Engineer: The target is a proteinase inhibitor I42 chagasin domain-containing protein from Bernardetia.

Target sequence: MKINKLFLVLFLTLIFQSCMKLPSDNAINVDSLEVQNSTKAYKIKVGEKINFATRVHGSVGMAAEYEIQDEKILKLDNSEIIYDNPNFEGTGGDAATRYFIFKGISKGKTKVTIKKIFRGELQKEIVLEVEVI

Starting minibinder: MSEEEIEERVKEAFKEKALDYIKNVREEPDKIFEAAEELLDEIAEELGIEEHEAQYYVNKVIKKYIPDSDKSGEDYLYDPEKLDILAEAVEKEQ

Predicted structure:
Amino acid sequence: MKINKLFLVLFLTLIFQSCMKLPSDNAINVDSLEVQNSTKAYKIKVGEKINFATRVHGSVGMAAEYEIQDEKILKLDNSEIIYDNPNFEGTGGDAATRYFIFKGISKGKTKVTIKKIFRGELQKEIVLEVEVI
Amino acid sequence: MSEEEIEERVKEAFKEKALDYIKNVREEPDKIFEAAEELLDEIAEELGIEEHEAQYYVNKVIKKYIPDSDKSGEDYLYDPEKLDILAEAVEKEQ
């Protein structure tokens, strides 16, 4: 079983490296989706994650929010903001990408809505269907 | 396509469209978000890239036009009060 032990160590190393991925990896940016009642559908397994991303820019009043139709099926696991310029020292928030990372909780279909806000006013609703299988 | 090639093509596309963008926003300043989204979508379509990529590179392009500012490039794109500064910067690059 010498080869199997070596592959196990290599496999565990690869899994660890995958867990240390940046939020930008495998993110689905929703800004190119033109339809508010999108037919875009995604499938993930129970326990898997899906990462939706959108542009934000606090100093110009550009923000994003989320809504989950059925939190028994899908829940927010994490949300992060990554700035275009990591050395930005100004006020009001610089240009950035916001990541919404959802986790499949139980089998079923639900909707996630990403809401684009500009200067306090809703501009866009991007509706995404997620099936947990 | 390399990041340097994408940025140069975005720069050229932005230069072609920016003065019309500025004119449109001056006529309808309340529609600046919609106008900016249309501009970015047009650039993205022309280059075969995603809208958020066009947005990222337009931000960088404008920042290079106005490098001494403490603002991002997008501050000059999304603020009607800053469009004269943007127009001057774009015209210098003509």

Analyst: None of these binders has been made or assayed, so every structure and binding effect is a prediction.

Engineer: What does p.Ile32Arg + p.Phe33Asn do? Both sit in binder helix 2 against target Phe118, and Phe33 also reaches target Met62 and Gln123.

Analyst: The calculation strongly disfavors it and finds no reliable pose. Polar side chains probably suit this largely hydrophobic patch poorly, though either mutation could be responsible. The starting sequence remains the working design.

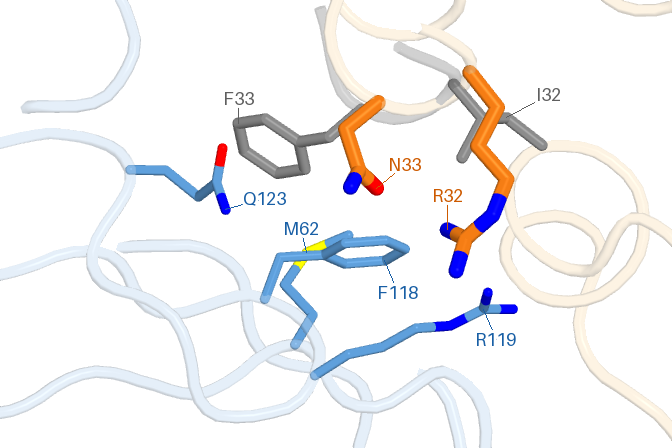
p.Ile32Arg + p.Phe33Asn overlaid on the earlier pose near target Met62, Phe118 and Gln123, with old side chains gray, new ones orange and target residues blue. These views use one predicted model apiece and draw its polar contacts as dashes; only those that persist from model to model count as bonds in the text.

Engineer: And p.Asp41Leu + p.Pro80Leu? Binder Asp41 in helix 2 has no stable contact, while Pro80 in helix 5 grazes target Arg119.

Analyst: That is predicted to be very damaging, and it is dropped. The binder's placement becomes uncertain, which such sparse original contacts don't explain.

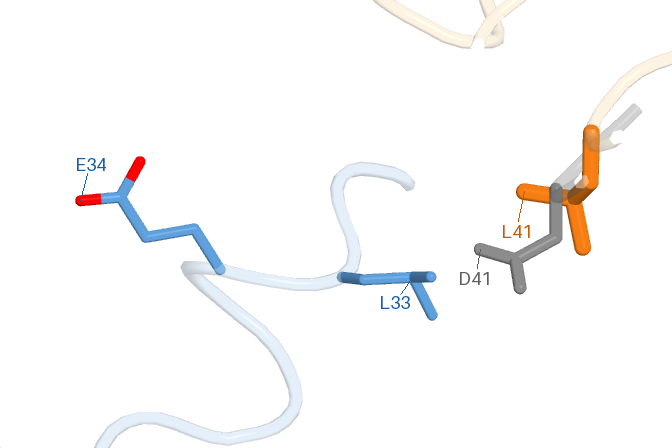
p.Asp41Leu beside target Leu33 and Glu34.

Engineer: How about p.Phe33Val + p.His52Arg? Besides Phe33's packing, this alters binder His52 in helix 3, which hydrogen-bonds to target Asn29 and rests on Arg55.

Analyst: It is expected to hurt badly, with no dependable complex, so neither mutation stays. Valine may be too small for the patch, and arginine could repel target Arg55.

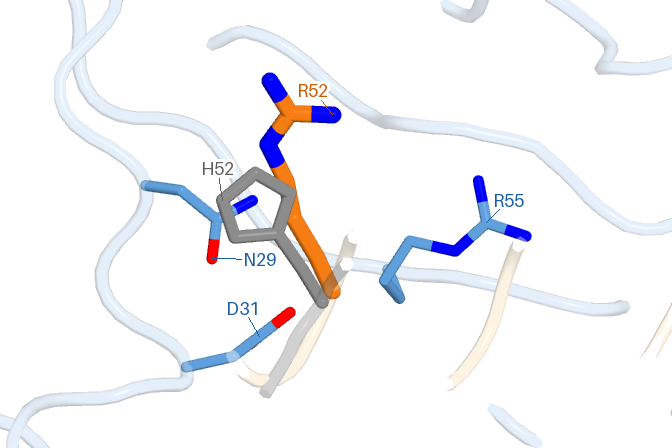
p.His52Arg overlaid on the earlier pose near target Asn29, Asp31 and Arg55.

Engineer: Take p.Glu50Pro + p.Asp75Glu. Binder Glu50, in a loop, hydrogen-bonds to target Ser32. Asp75 in helix 4 bonds to target His57 and Ser59 and touches Val60.

Analyst: The calculation favors this pair, which becomes the working design. Pro50 skims target Asp31, and Glu75 keeps only the Val60 contact. The pose shifts: binder Glu37 switches its salt bridge from target Lys124 to Lys116, and binder Asp41 and Glu45 settle against target Leu33. That reseating may outweigh the lost hydrogen bonds, but neither mutation can be credited alone.

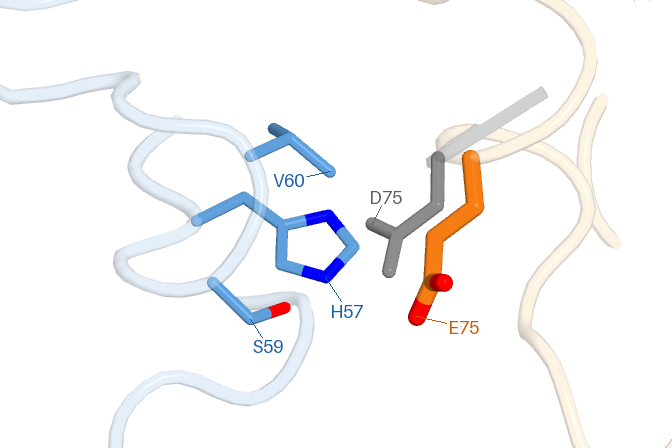
p.Asp75Glu with target His57, Ser59 and Val60.

Engineer: What of p.Glu37Ala + p.Asp41Glu, at the binder residues now meeting target Lys116 and Leu33?

Analyst: This variant is heavily disfavored and discarded. No convincing pose emerges. Alanine cannot form the salt bridge, a plausible cause, though the longer side chain at 41 may contribute.

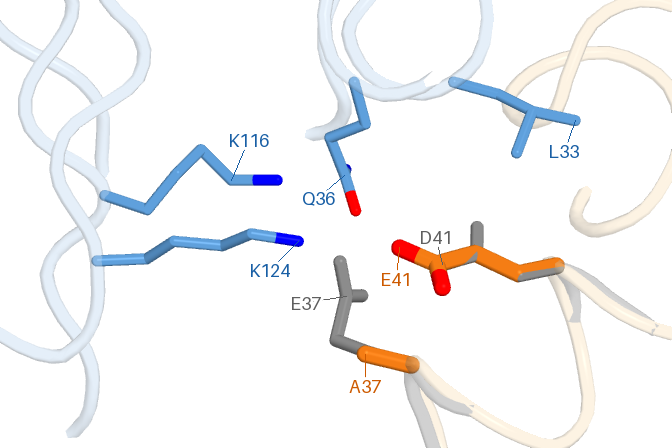
p.Glu37Ala + p.Asp41Glu overlaid on the earlier pose near target Leu33, Lys116 and Lys124.

Engineer: Consider p.Phe33Asn + p.Glu51Lys. Binder Phe33 now lies against target Lys116, Phe118 and Gln123, and Glu51 in helix 3 makes a backbone hydrogen bond to target Asp31.

Analyst: The prediction is severe damage, so the working design stands. The docking is unresolved. Lysine could in principle keep a backbone bond, so I suspect the missing aromatic ring, although the charge reversal may matter too.

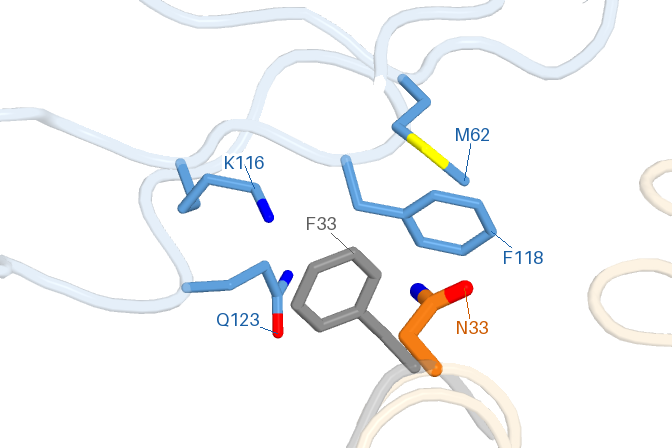
p.Phe33Asn overlaid on the earlier pose near target Met62, Lys116, Phe118 and Gln123.

Engineer: What about p.Tyr78Trp alone? That helix 4 tyrosine nestles against target Met62 and Phe118.

Analyst: It is expected to hurt greatly and is not kept. The binder finds no trustworthy position. Tryptophan is still aromatic, so its bulk or the missing hydroxyl is the likely problem.

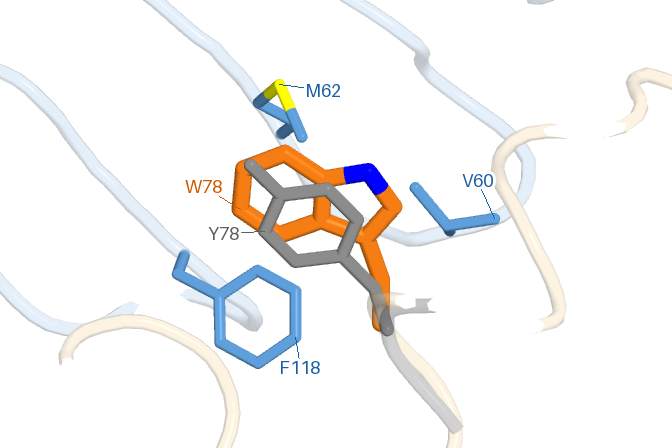
p.Tyr78Trp overlaid on the earlier pose near target Val60, Met62 and Phe118.

Engineer: And p.Glu37His, at the binder's salt bridge to target Lys116?

Analyst: Strongly disfavored by the calculation, it is set aside without a credible pose. Histidine, like alanine, lacks negative charge, which suggests an acid is needed beside the target's lysines.

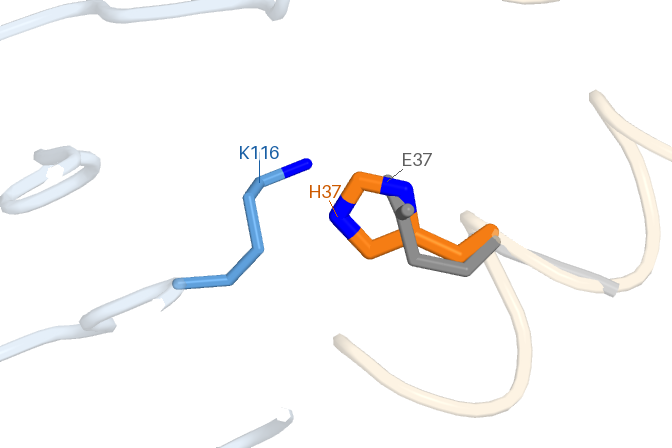
p.Glu37His overlaid on the earlier pose near target Lys116.

Engineer: How does p.Ile32Phe + p.Pro50Asn fare? Binder Ile32 leans on target Phe118, and Pro50 just brushes target Asp31.

Analyst: It is predicted to be tolerated, with no real gain, so the working design stays. Phe32 still meets target Phe118, and Asn50 lightly touches target Val30, Asp31 and Ser32. Position 32 apparently accepts another hydrophobic residue, and proline seems dispensable at 50, unless the effects cancel.

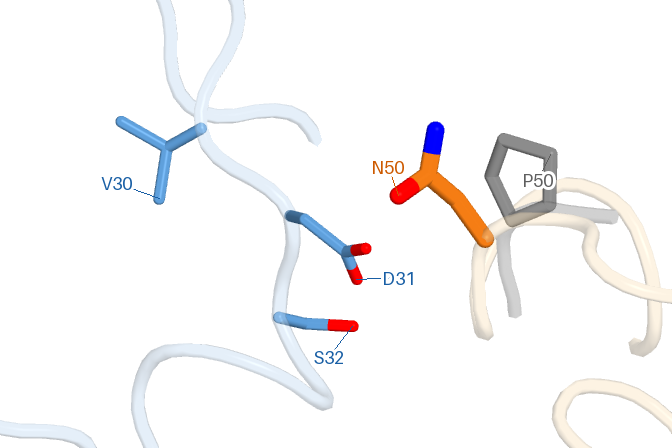
p.Pro50Asn with target Val30, Asp31 and Ser32.

Engineer: Then p.Tyr56Arg? The tyrosine, in binder helix 3, lies against target Asp84.

Analyst: This is predicted to be advantageous and joins the working design. Arginine keeps that contact, and its positive charge plausibly complements the aspartate, although no salt bridge appears. Binder Glu75 now reaches target His57 and nears Asp94, while binder Tyr78 gains a backbone hydrogen bond to target Arg119.

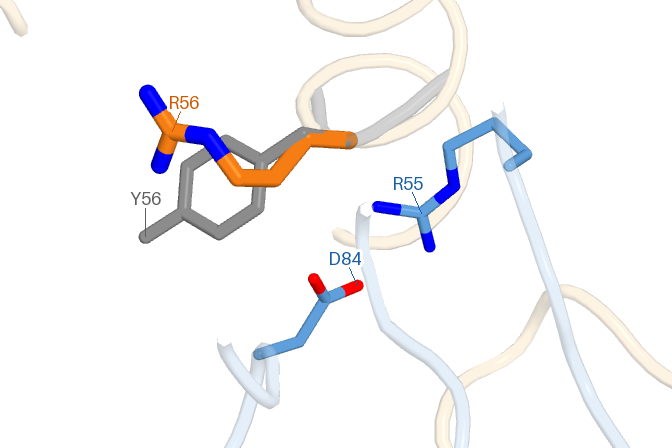
p.Tyr56Arg with target Arg55 and Asp84.

Engineer: What happens with p.Glu51Asp + p.Glu75Asp? Binder Glu51 hydrogen-bonds to target Asp31 and Ser32, and Glu75 touches target His57 and Val60.

Analyst: The shorter acids are expected to hurt, and both glutamates stay. Asp51 trades its bonds for one to the backbone of target Leu33. Asp75 bonds to target His57 but leaves Val60, and binder Tyr78 loses its bond to target Arg119. Reduced reach at either position could be the cause.

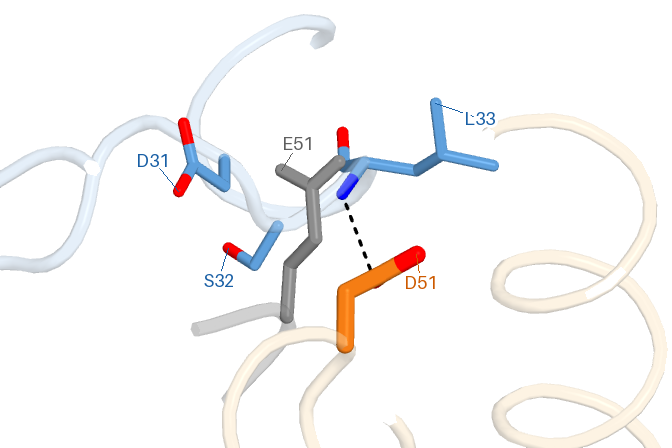
p.Glu51Asp with target Asp31, Ser32 and Leu33.

Engineer: And p.Glu74Gln? This helix 4 glutamate forms a salt bridge with target Arg55, bonds to His57 and sits near Asp84.

Analyst: The calculation disfavors it, so Glu74 remains. Glutamine hydrogen-bonds to target Arg55 and lies against His57 and Ala95, but the salt bridge is gone. That attraction seems worth more than relief from Asp84's like charge.

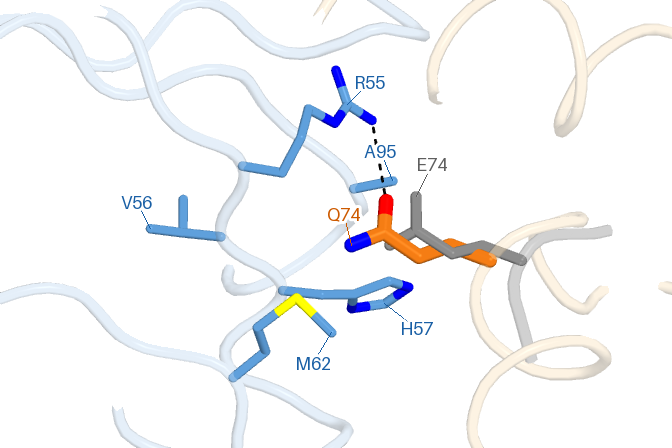
p.Glu74Gln with target Arg55, His57 and Ala95.

Engineer: What about p.Glu45Gln + p.Arg56Leu? Binder Glu45 in helix 2 rests on target Leu33, and Arg56 on target Asp84.

Analyst: Predicted to be damaging, this pair is left behind. Gln45 has no lasting contact, Leu56 only grazes target Arg55 and Asp84, and binder Glu37 loses its bridge to target Lys116. Removing the charge opposite Asp84 may contribute, but this variant doesn't isolate it.

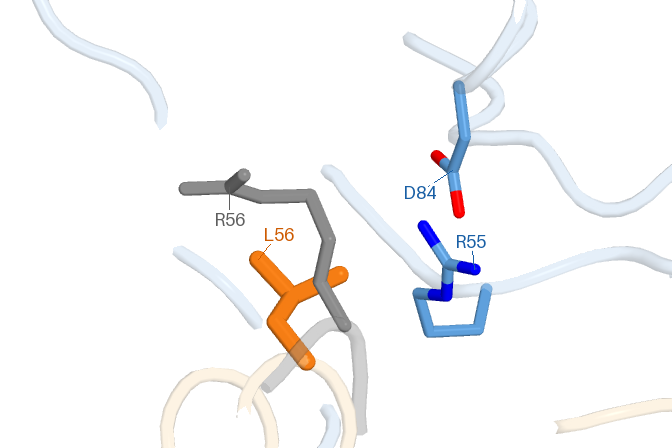
p.Arg56Leu with target Arg55 and Asp84.

Engineer: Consider p.Gln55Glu + p.Ser72Asp. Binder Gln55 in helix 3 lies along target Arg55, and Ser72, in a loop, is in faint contact with target His57 and Ala95.

Analyst: These are expected to help, and both enter the working design. Glu55 adds a salt bridge to target Arg55. Asp72 hydrogen-bonds to target Asn85 and the backbone of Gly93, Asp94 and Ala95. Backbone amides suit a carboxylate, which may offset Asp94's like charge. Either mutation could drive the gain, which comes even though binder Glu37 lets go of target Lys116.

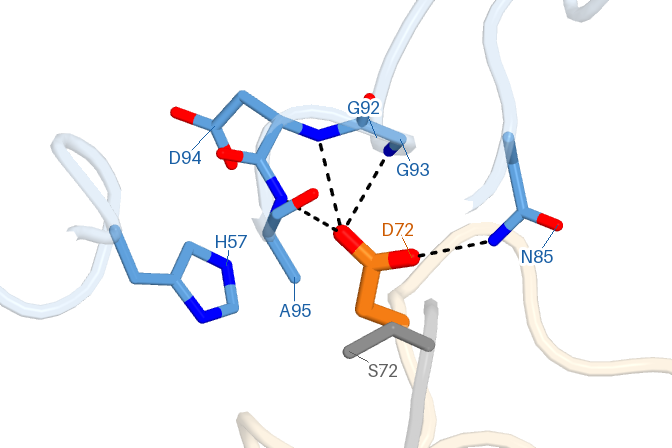
p.Ser72Asp with target His57, Asn85, Gly93, Asp94 and Ala95.

Engineer: How about p.Phe33Ser + p.Lys63Trp? Binder Phe33 spans target Met62, Lys116, Phe118 and Gln123, while Lys63 in helix 3 has no consistent partner.

Analyst: The calculation disfavors it by a wide margin, and it goes no further. Ser33 retains only target Phe118, Trp63 finds no partner, and binder His52 and Asp72 each lose a hydrogen bond. Lost packing at 33 is the likelier cause.

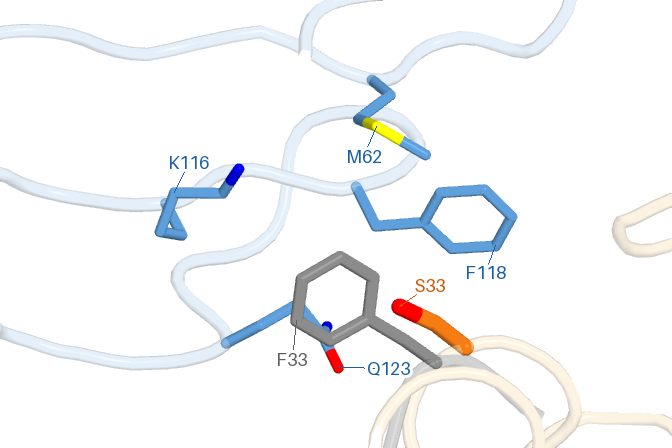
p.Phe33Ser with target Met62, Lys116, Phe118 and Gln123.

Engineer: And p.Phe33Trp + p.Glu74Tyr? That changes the same phenylalanine and the binder glutamate that bridges to target Arg55 and touches His57 and Ala95.

Analyst: It is expected to hurt substantially, and neither is adopted. Trp33 gains target Lys124 but loses Met62. Tyr74 touches Met62, yet offers Arg55 a hydrogen bond instead of a salt bridge, and binder Asp72 loses its bonds to target Asn85 and Asp94. The lost charge echoes the glutamine result, though either ring's bulk may also interfere.

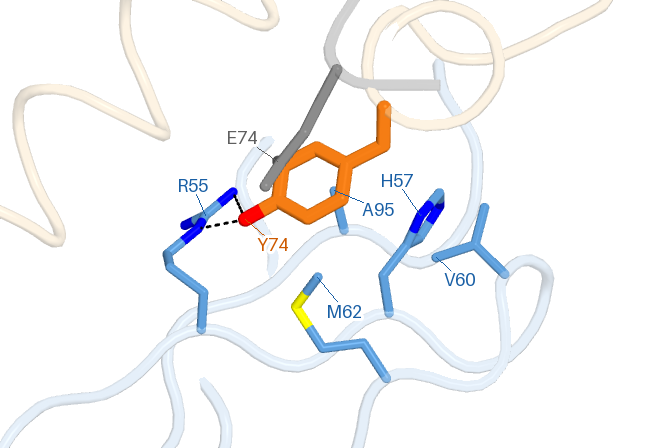
p.Glu74Tyr with target Arg55, His57, Met62 and Ala95.

Engineer: What does p.Arg56Glu + p.Glu75Asp do? Binder Arg56 contacts target Asp84, and Glu75 contacts target Val60.

Analyst: It is predicted to be highly damaging and is not retained. The pose moves, Glu56 has no stable contact, Asp75 sits on target His57 instead, and binder Asp72 loses several contacts. Repulsion from target Asp84 is plausible, but the shorter acid at 75 may share the blame.

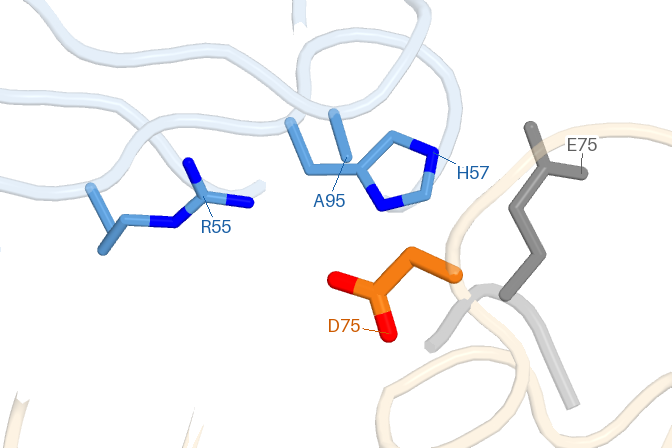
p.Glu75Asp near target Arg55, His57 and Ala95, with the old binder overlaid on the new pose.

Engineer: Which design comes out best overall?

Analyst: The one carrying p.Glu50Pro + p.Gln55Glu + p.Tyr56Arg + p.Ser72Asp + p.Asp75Glu. The calculation favors it greatly over the start and models its interface with confidence.

Final sequence: MSEEEIEERVKEAFKEKALDYIKNVREEPDKIFEAAEELLDEIAEELGIPEHEAERYVNKVIKKYIPDSDKDGEEYLYDPEKLDILAEAVEKEQ

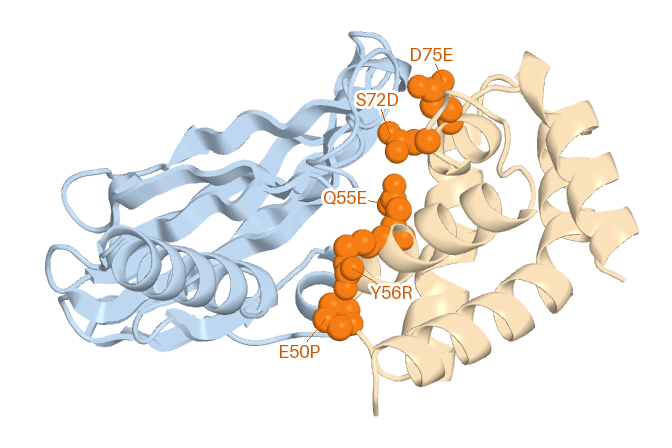
The whole final complex, target pale blue and binder pale orange, with side chains that differ from the start as orange spheres.

Engineer: So what does this target want from a binder?

Analyst: Around target Met62 and Phe118, the predictions favor binder Phe33 and Tyr78, with a hydrophobic residue at 32. They favor acids at binder 37, facing target Lys116 or Lys124, and at 74, facing target Arg55, plus arginine at 56 opposite target Asp84. Support for binder Glu55 beside target Arg55, Asp72 on the Gly93 to Ala95 backbone, Glu75 on Val60 and His52 near Asp31 comes only from paired mutations.

The predictions argue against neutralizing binder 37 or 74 and against tryptophan at 78. Replacing Phe33 or Arg56, or shortening Glu75, is also disfavored in every variant tried, though always alongside another mutation.